# Fitting a helical minibinder to a Deinococcus leucine rich repeat variant

A surface that mixes aromatic rings, aliphatic side chains and charged groups poses a double problem: a binder must cover the nonpolar atoms without stranding polar ones away from water. The helical site considered here, on a leucine rich repeat variant protein from Deinococcus, is such a surface.

Target sequence: MAGETELVPHAGVLNARTPAADLADLARHPDPGVRAQVARHPNTPAAVLGALTADFPQEVLANPALPLLRLADPHLLRGWPDAAFHALLRRPDVPVWVRTHLIRHARPELLIPLAQHPCLQEPEVLILARHAAWLVRARIAARPVLPPDLLAALAADPDYGVRLAVASRPSLPAGVAAVLRQDTSRFVRQVAEQAHPARH

Starting minibinder: MISKEDAEKILGLLIQHIDSGSFSELDKNESVYKLAKEIFSEEDIEEIKEASKKDADEAIELIKKKYNEAMKK

Predicted structure:
Amino acid sequence: MAGETELVPHAGVLNARTPAADLADLARHPDPGVRAQVARHPNTPAAVLGALTADFPQEVLANPALPLLRLADPHLLRGWPDAAFHALLRRPDVPVWVRTHLIRHARPELLIPLAQHPCLQEPEVLILARHAAWLVRARIAARPVLPPDLLAALAADPDYGVRLAVASRPSLPAGVAAVLRQDTSRFVRQVAEQAHPARH
Amino acid sequence: MISKEDAEKILGLLIQHIDSGSFSELDKNESVYKLAKEIFSEEDIEEIKEASKKDADEAIELIKKKYNEAMKK
């Protein structure tokens, strides 16, 4: 056939019968249109989908085989590279099963963008607010809307980096602001006094 | 001068402002701007501000690079 010197043909030659091995080779094709069709293809191996997610997160999430792959392998996402999750986290909507995986298994570098993500729900917020890494708790403290009891707890966090994040909020309850103006950290006091001055 | 621990907390706050889009207006937040000067020159802060107006991810990479350079001493 014409074009055999170009090892991988145009996307128009992909069909439902394309073998998984050929799809794995096509996932490295120089044409992003071909790689996007591989990301959508029902026979694409799960590991190849993980590798493609960095560039084609929408196409992978829409892949018709993905629901069955999720059911067949509860550890599906453990093999996916960090770049895949960064791409997913740039989307306005991150599926619950992806967020659940990240909360259970991810390092703080991936939890920081998750903690600030608008799609995060209150139970997930509460879990991350208790995370061992202060940077994760600090990103929770920066969320536009927090339960009042959680905000007060974060204002009393043992790490002043978290208390700094609370002090930097555009608005605070007067009682929380007053406590932060008396904080043991001079940096927290400075931010709290500037952002939330005492009334006279 | 500034301890590594204090610098890490300040950096965390500054990256939060980049992510929220408020770093481009950092000069209007005097206390946070003063914290940034604990680590960075005014020239560095201006470069990071300009990067943050274009692309937050680029600004985060830039501030981390400049942070590592500043803390090398």
């Amino acid at each position: 056939m014409a074009g055999e010197t170009e090892l991988v043909p145009h996307a128009g030659v992909l069909n439902a019968r394309t073998p998984a091995a050929d799809l794995a080779d096509l996932a490295r094709h120089p044409d992003p249109g071909v790689r996007a069709q591989v990301a959508r293809h029902p026979n694409t191996p799960a590991a190849v989908l993980g590798a493609l997610t960095a560039d084609f997160p929408q196409e992978v999430l829409a892949n018709p085989a993905l629901p069955l792959l999720r059911l067949a392998d509860p550890h599906l996402l453990r093999g996916w590279p960090d770049a895949a999750f960064h791409a997913l986290l740039r989307r306005p909507d991150v599926p619950v099963w992806v967020r659940t995986h990240l909360i259970r298994h991810a390092r703080p570098e991936l939890l920081i963008p998750l903690a600030q993500h608008p799609c995060l729900q209150e139970p997930e917020v509460l879990i991350l607010a208790r995370h061992a890494a202060w940077l994760v708790r600090a990103r929770i403290a920066a969320r536009p809307v927090l339960p009042p009891d959680l905000l007060a707890a974060l204002a009393a966090d043992p790490d002043y980096g978290v208390r700094l994040a609370v002090a930097s909020r555009p608005s605070l309850p007067a009682g929380v602001a007053a406590v932060l103006r008396q904080d043991t950290s001079r940096f927290v006091r400075q931010v709290a006094e500037q952002a939330h001055p005492a009334r006279h | 001068m500034i301890s590594k621990e204090d610098a890490e907390k300040i950096l965390g706050l500054l990256i939060q402002h980049i992510d929220s889009g408020s770093f481009s207006e950092l000069d209007k937040n005097e206390s946070v701007y003063k914290l940034a000067k604990e680590i960075f020159s005014e020239e560095d802060i201006e470069e990071i501000k300009e990067a943050s107006k274009k692309d937050a991810d680029e600004a985060i990479e830039l501030i981390k690079k400049k942070y590592n350079e500043a803390m090398k001493k």

All structures and effects on binding are computed judgements of a modelled interface, not measurements. Each trial edits the best design so far, called the reference, and its edits are carried forward only if predicted binding improves. Positions up to 73 are the binder's, and all higher numbers are the target's.

## 1. Leu13→Gln/Ile15→Asp

In the binder's first helix, Leu13 rests against the target's Leu164, while Ile15 grazes Arg139. With both edits, the predicted hold on the target loosens sharply. No reliable pose emerges, so contacts cannot explain the loss, although a polar amide plausibly suits Leu164 poorly.

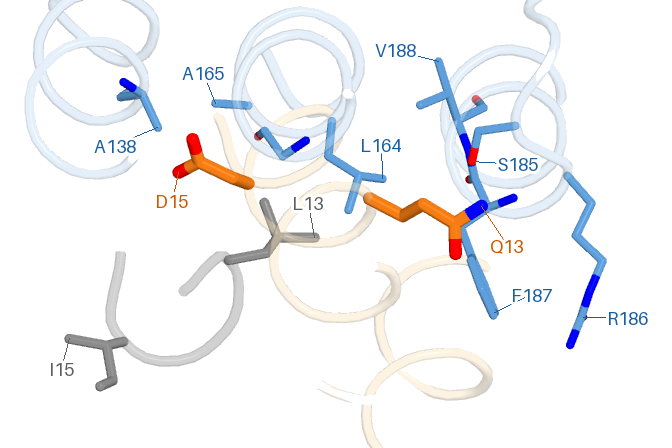
Leu13→Gln/Ile15→Asp laid onto the reference pose near target Leu164 and Ala165, with old side chains gray, new ones orange and target residues blue. These views use one predicted model apiece and draw its polar contacts as dashes; some don't hold up in repeat predictions, and the text doesn't count them.

## 2. Lys9→Pro/Leu35→Val

Lys9 lies along the target's Trp134, Tyr160 and Gly161 and forms a salt bridge with Asp159. Leu35, in the second helix, covers Phe187 and Val191. With these edits, the modelled binder appears to bind far less tightly.

Pro9 loses Trp134 and the salt bridge, and the shorter Val35 misses Val191. New backbone hydrogen bonds from Asn29 and Ser31 to Gln194 apparently cannot compensate, and proline may also strain the first helix.

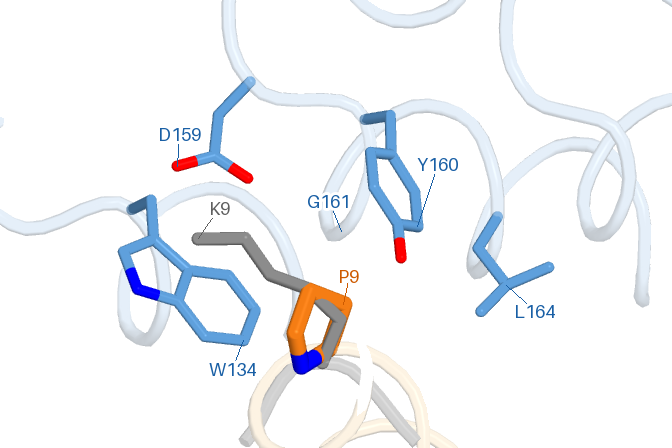
Lys9→Pro beside target Trp134, Asp159, Tyr160 and Gly161.

## 3. Glu5→Val/Ser31→Thr

Glu5 only brushes the target's Tyr160, whereas Ser31 sits against Gln190, Val191 and Gln194, with a backbone hydrogen bond to Gln190. Once the edits are introduced, the design is predicted to be neither an appreciably tighter nor a weaker binder, and the reference stands.

Val5 remains peripheral, and Thr31 keeps the same neighbours while its hydrogen bonding moves to Gln194. Added contacts at Ile15, Gln16 and Asp19 bring no evident benefit.

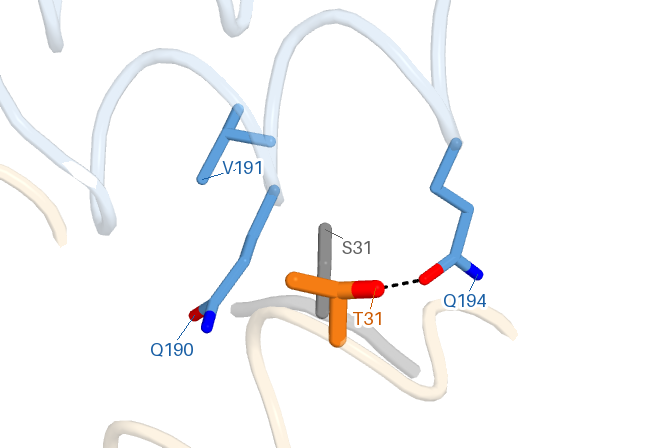
Ser31→Thr among target Gln190, Val191 and Gln194.

## 4. Asp6→Glu/Gly12→Pro/His17→Leu

Along the first helix, Asp6 hydrogen-bonds to the target's Tyr160 and leans on Phe187, Gly12 skims Trp134, Leu135 and Arg139, and His17 hydrogen-bonds to Ser168. Introduce the three edits, and the result is a steep decline in computed binding.

Glu6 gains a salt bridge to Arg186 and Pro12 meets Trp134 and Leu135, but both original hydrogen bonds vanish. Their loss, or a proline in mid-helix, probably outweighs the gains.

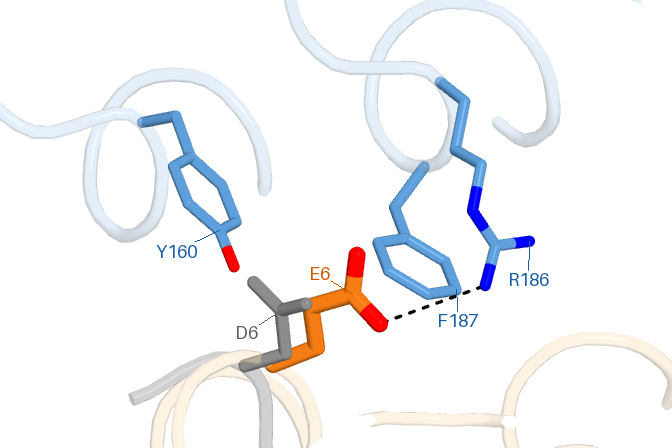
Asp6→Glu near target Tyr160, Arg186 and Phe187.

## 5. Lys9→Tyr/Glu38→Lys

Lys9 pairs with the target's Asp159, and Glu38, in the second helix, lightly touches Arg186 and Phe187. If these edits are introduced, binding is expected to weaken greatly. The modelled placement is uncertain, but tyrosine cannot form the salt bridge, and Lys38 may repel Arg186.

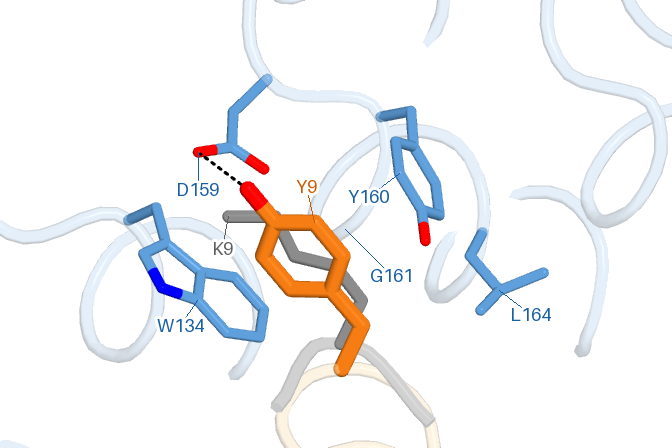
Lys9→Tyr with target Trp134, Asp159 and Tyr160.

## 6. Glu8→Tyr/Lys9→Asp/Leu35→Lys

Glu8 grazes the target's Trp134, Lys9 bridges to Asp159, and Leu35 covers Phe187 and Val191. The variant is predicted to bind far less avidly than the reference. It has no dependable pose, though an acid facing Asp159 and a charge on a nonpolar patch are both plausible liabilities.

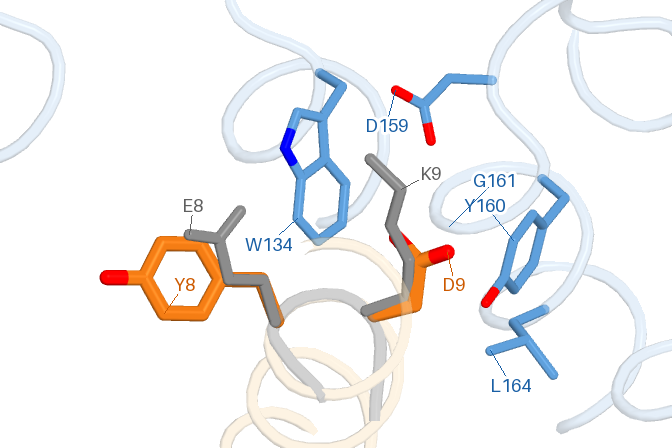
Glu8→Tyr/Lys9→Asp laid onto the reference pose near target Trp134, Asp159 and Tyr160.

## 7. Ser31→Ala/Lys34→Asp

In the second helix, Ser31 contacts the target's Gln190, Val191 and Gln194, while Lys34 just reaches Gln190. With these edits, the predicted hold on the target tightens, and the variant becomes the reference.

Ala31 rests on Val191 and Gln194, its backbone hydrogen bond moving from Gln190 to Gln194, which also hydrogen-bonds to Asp34. Alanine favors helices and may suit Val191 better than serine does, but neither edit is tested alone.

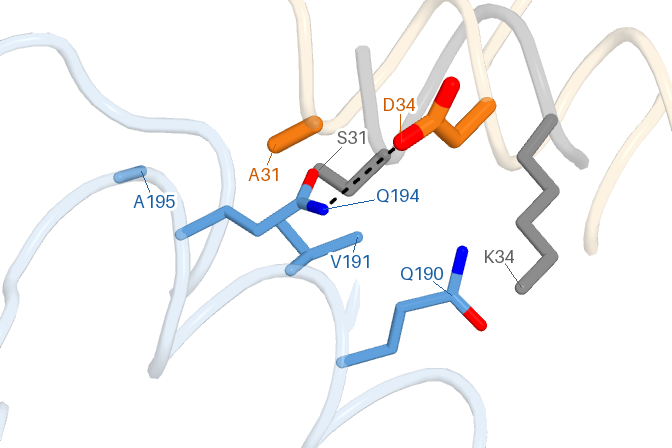
Ser31→Ala/Lys34→Asp facing target Gln190, Val191, Gln194 and Ala195.

## 8. Ile2→Ala/Asp6→Glu/Lys9→Tyr

Ile2, in the opening loop, brushes the target's Arg186 and Phe187, while Asp6 bonds to Tyr160 and Lys9 to Asp159. With all three edits, the modelled binder appears to bind much less tightly. Its contacts cannot be read reliably, but disturbing two neighbouring polar pairings is a likely cause.

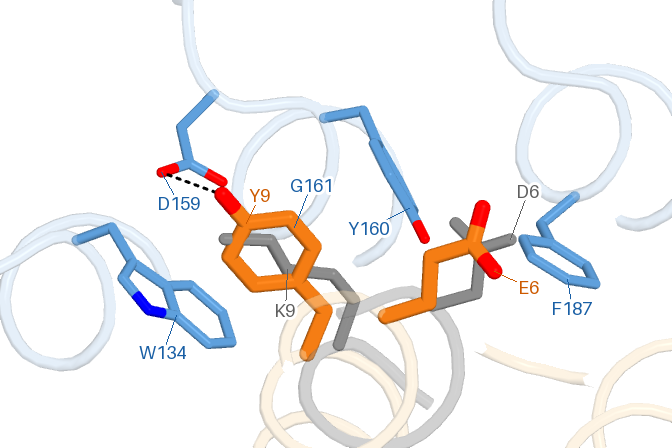
Asp6→Glu/Lys9→Tyr with target Trp134, Asp159, Tyr160 and Phe187.

## 9. Lys9→Arg/Asp19→Glu/Asp57→Phe

Lys9 and Asp19 form salt bridges with the target's Asp159 and Arg139, respectively, and Asp57, in the fourth helix, makes no lasting contact. Once the edits are introduced, predicted binding is about as tight as before, and the reference stays.

Arg9 reproduces the lysine's packing and salt bridge, suggesting that a long, positive side chain is what matters there. Glu19 loses its bridge and Asp34 its hydrogen bond, so those links may be dispensable, unless another edit offsets them.

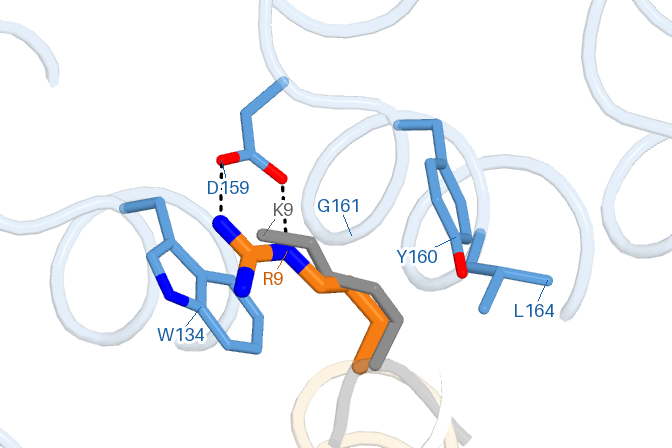
Lys9→Arg beside target Trp134, Asp159 and Tyr160.

## 10. Asp6→Lys/Asp34→His

Asp6 and Asp34 hydrogen-bond to the target's Tyr160 and Gln194, respectively. Introduce both edits, and what follows is a large fall in predicted binding.

Lys6 still touches Phe187, but both hydrogen bonds disappear, and Ile10, Leu13 and Gln16 each lose some packing. Because the Asp34 bond goes without evident cost in trial 9, position 6 is the likelier cause.

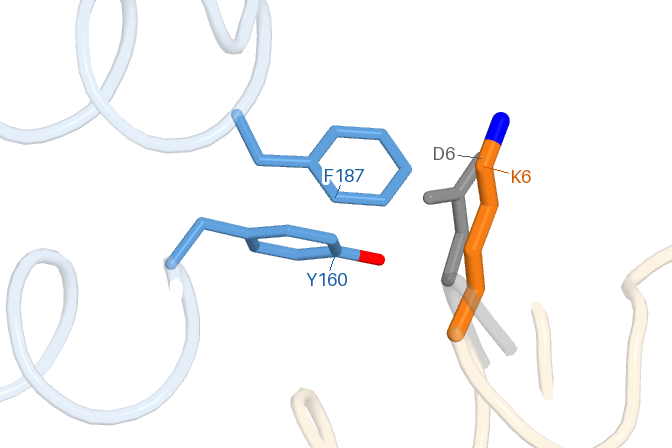
Asp6→Lys near target Tyr160 and Phe187.

## 11. Asp6→Leu/Glu8→Phe/Asp19→His

Among these first-helix acids, Asp6 bonds to the target's Tyr160, Glu8 skims Trp134, and Asp19 pairs with Arg139. If all three are replaced, binding is predicted to weaken markedly.

Leu6 lies against Tyr160 and Phe187 without a hydrogen bond, Phe8 covers Trp134 and Leu135, and His19 bonds to Gln116. Meanwhile Ile10 leaves Phe187, and Leu13 leaves Leu164 and Ser168. Extra packing at the edge seems to come at the expense of the centre.

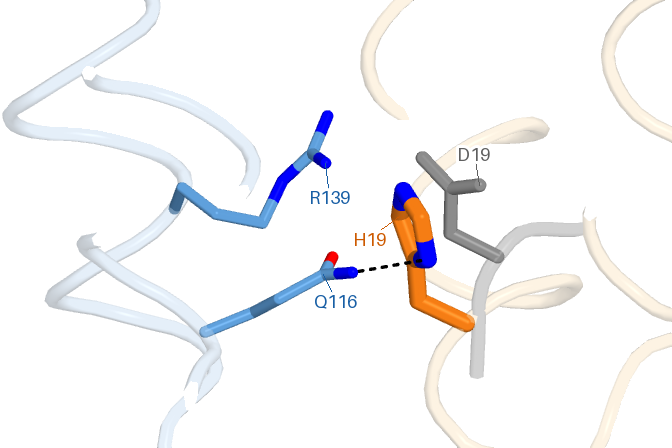
Asp19→His with target Gln116 and Arg139.

## 12. Glu5→Leu/Ile10→Phe/Leu13→Gln

Glu5 grazes the target's Tyr160, Ile10 meets Phe187, and Leu13 nestles against Leu164, Ala165 and Ser168. This variant is expected to bind much less avidly than the reference. No trustworthy pose results. The glutamine shared with trial 1 suggests that position 13 needs a nonpolar residue, although Phe10 might also crowd the interface.

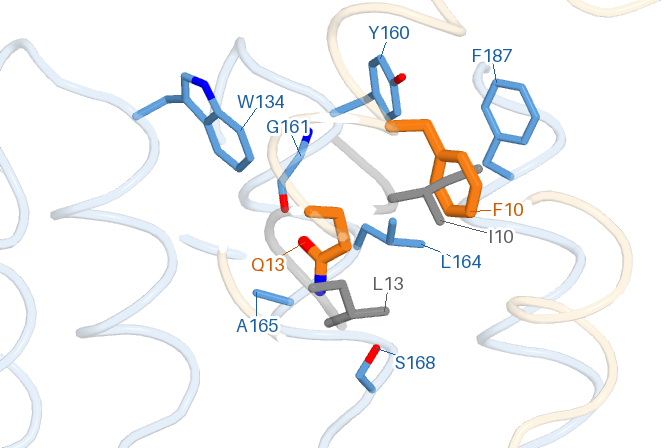
Ile10→Phe/Leu13→Gln with target Leu164, Ala165, Ser168 and Phe187.

## 13. Asp6→Tyr/Glu30→Val/Asp34→Gln

Asp6 contacts the target's Tyr160 and Phe187, while Glu30 brushes Gln194 and Asp34 hydrogen-bonds to it. With these edits, the computed hold on the target loosens greatly. The pose is too uncertain to show why, but tyrosine may be too bulky for the place that aspartate occupies.

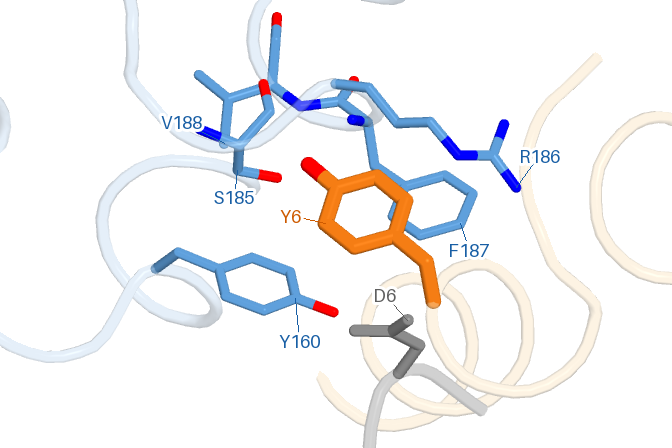
Asp6→Tyr laid onto the reference pose near target Tyr160, Arg186 and Phe187.

## 14. Gln16→Ile/Glu30→Pro/Lys49→Met

Gln16 lies against the target's Arg139 and Ala142, Glu30 skims Gln194, and Lys49, in the third helix, has no persistent contact. With the three edits, the modelled binder appears to bind more tightly, and all pass into the reference.

Ile16 settles on Ala138 and Arg139, Pro30 remains marginal, and Met49 stays off the interface. Ala31 gains Ala195 but loses its backbone hydrogen bond. Isoleucine may suit the alanine methyl and the arginine's aliphatic stem, and proline may steady the start of the second helix, but their contributions cannot be separated.

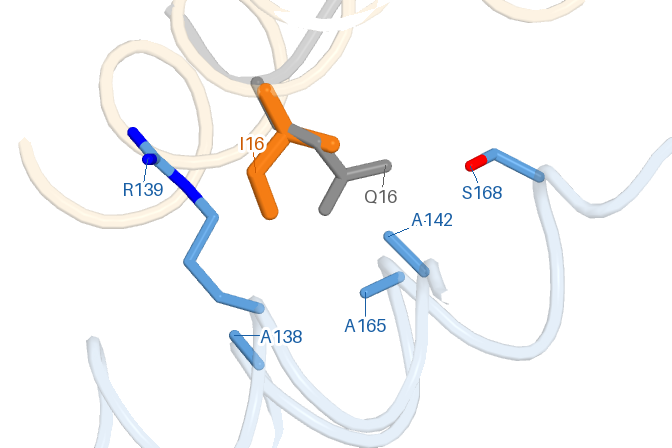
Gln16→Ile among target Ala138, Arg139 and Ala142.

## 15. Glu8→Thr/Ser20→Asp/Lys64→Thr

Glu8 just reaches the target's Trp134, and neither Ser20 nor Lys64 makes steady contact. Once the edits are introduced, predicted binding is essentially unchanged, and they are set aside. The new residues are equally peripheral, which probably explains the tolerance, even though Asp19 slips off Gln116.

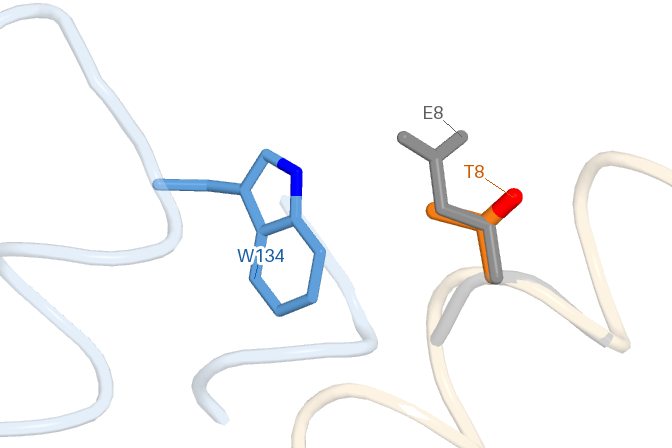
Glu8→Thr beside target Trp134.

## 16. Glu8→Ala/Lys9→Ala/Val32→Glu

Glu8 and Val32 lightly touch the target's Trp134 and Ser168, respectively, while Lys9 spans Trp134, Asp159, Tyr160 and Gly161. Introduce these edits, and the result is a severe decline in computed binding.

Ala9 retains only Tyr160. Glu32 hydrogen-bonds to Ser168 and meets Val191, but Leu13 loses Ala165 and Ser168, and Ala31 loses Val191. The missing salt bridge and the intruding glutamate may both contribute.

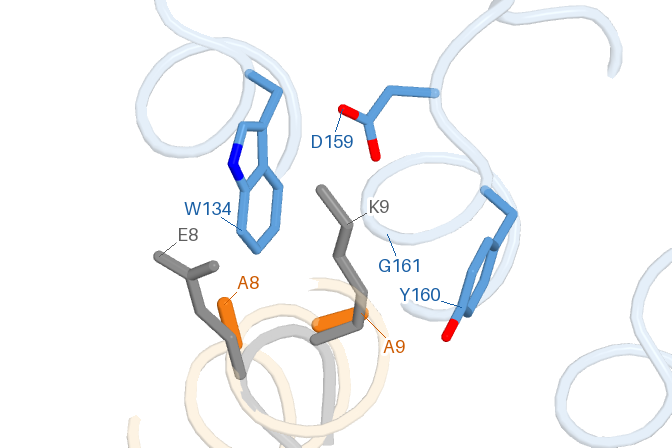
Glu8→Ala/Lys9→Ala near target Trp134, Asp159 and Tyr160.

## The resulting design

The best design carries Ser31→Ala/Lys34→Asp from trial 7 and Gln16→Ile/Glu30→Pro/Lys49→Met from trial 14. It is predicted to bind better than the starting design, through a confidently modelled interface.

Final sequence: MISKEDAEKILGLLIIHIDSGSFSELDKNPAVYDLAKEIFSEEDIEEIMEASKKDADEAIELIKKKYNEAMKK

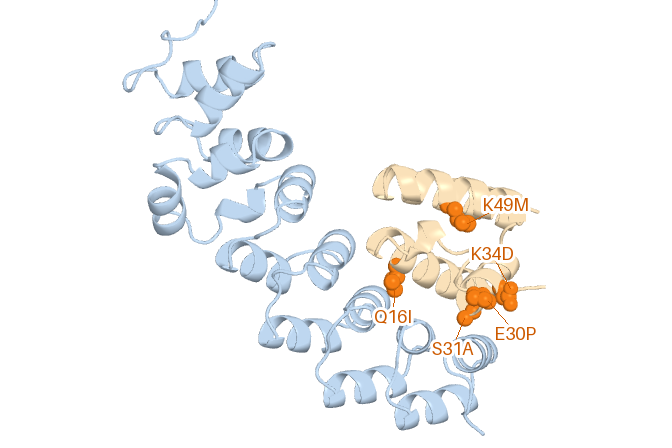
The final complex, with the target pale blue, the binder pale orange and side chains that differ from the start as orange spheres.

## What the target asks of a binder

The predictions favor a nonpolar centre flanked by specific polar pairings. Ile10, Leu13 and Leu35 cover the target's Leu164, Phe187 and Val191. Beside them, position 6 favors a short acid that hydrogen-bonds to Tyr160, and position 9 a lysine or arginine that lies along the aromatic rings and reaches Asp159. Because edits always come in groups, each preference is an inference.

The predicted gains accompany a branched nonpolar residue at 16, against Ala138 and Arg139, and alanine at 31, against Val191, with Asp34 bonding to Gln194. His17, Asp19 and Glu38 complete the final rim by pairing with Ser168, Arg139 and Arg186, respectively, although none is shown to be essential.

The predictions argue against polar residues at 13 or 35, glutamate at 32, proline within the first helix, loss of the positive charge at 9, and replacement of Asp6, even by glutamate. They favor keeping the centre seated and its polar anchors intact over adding contacts at the edge.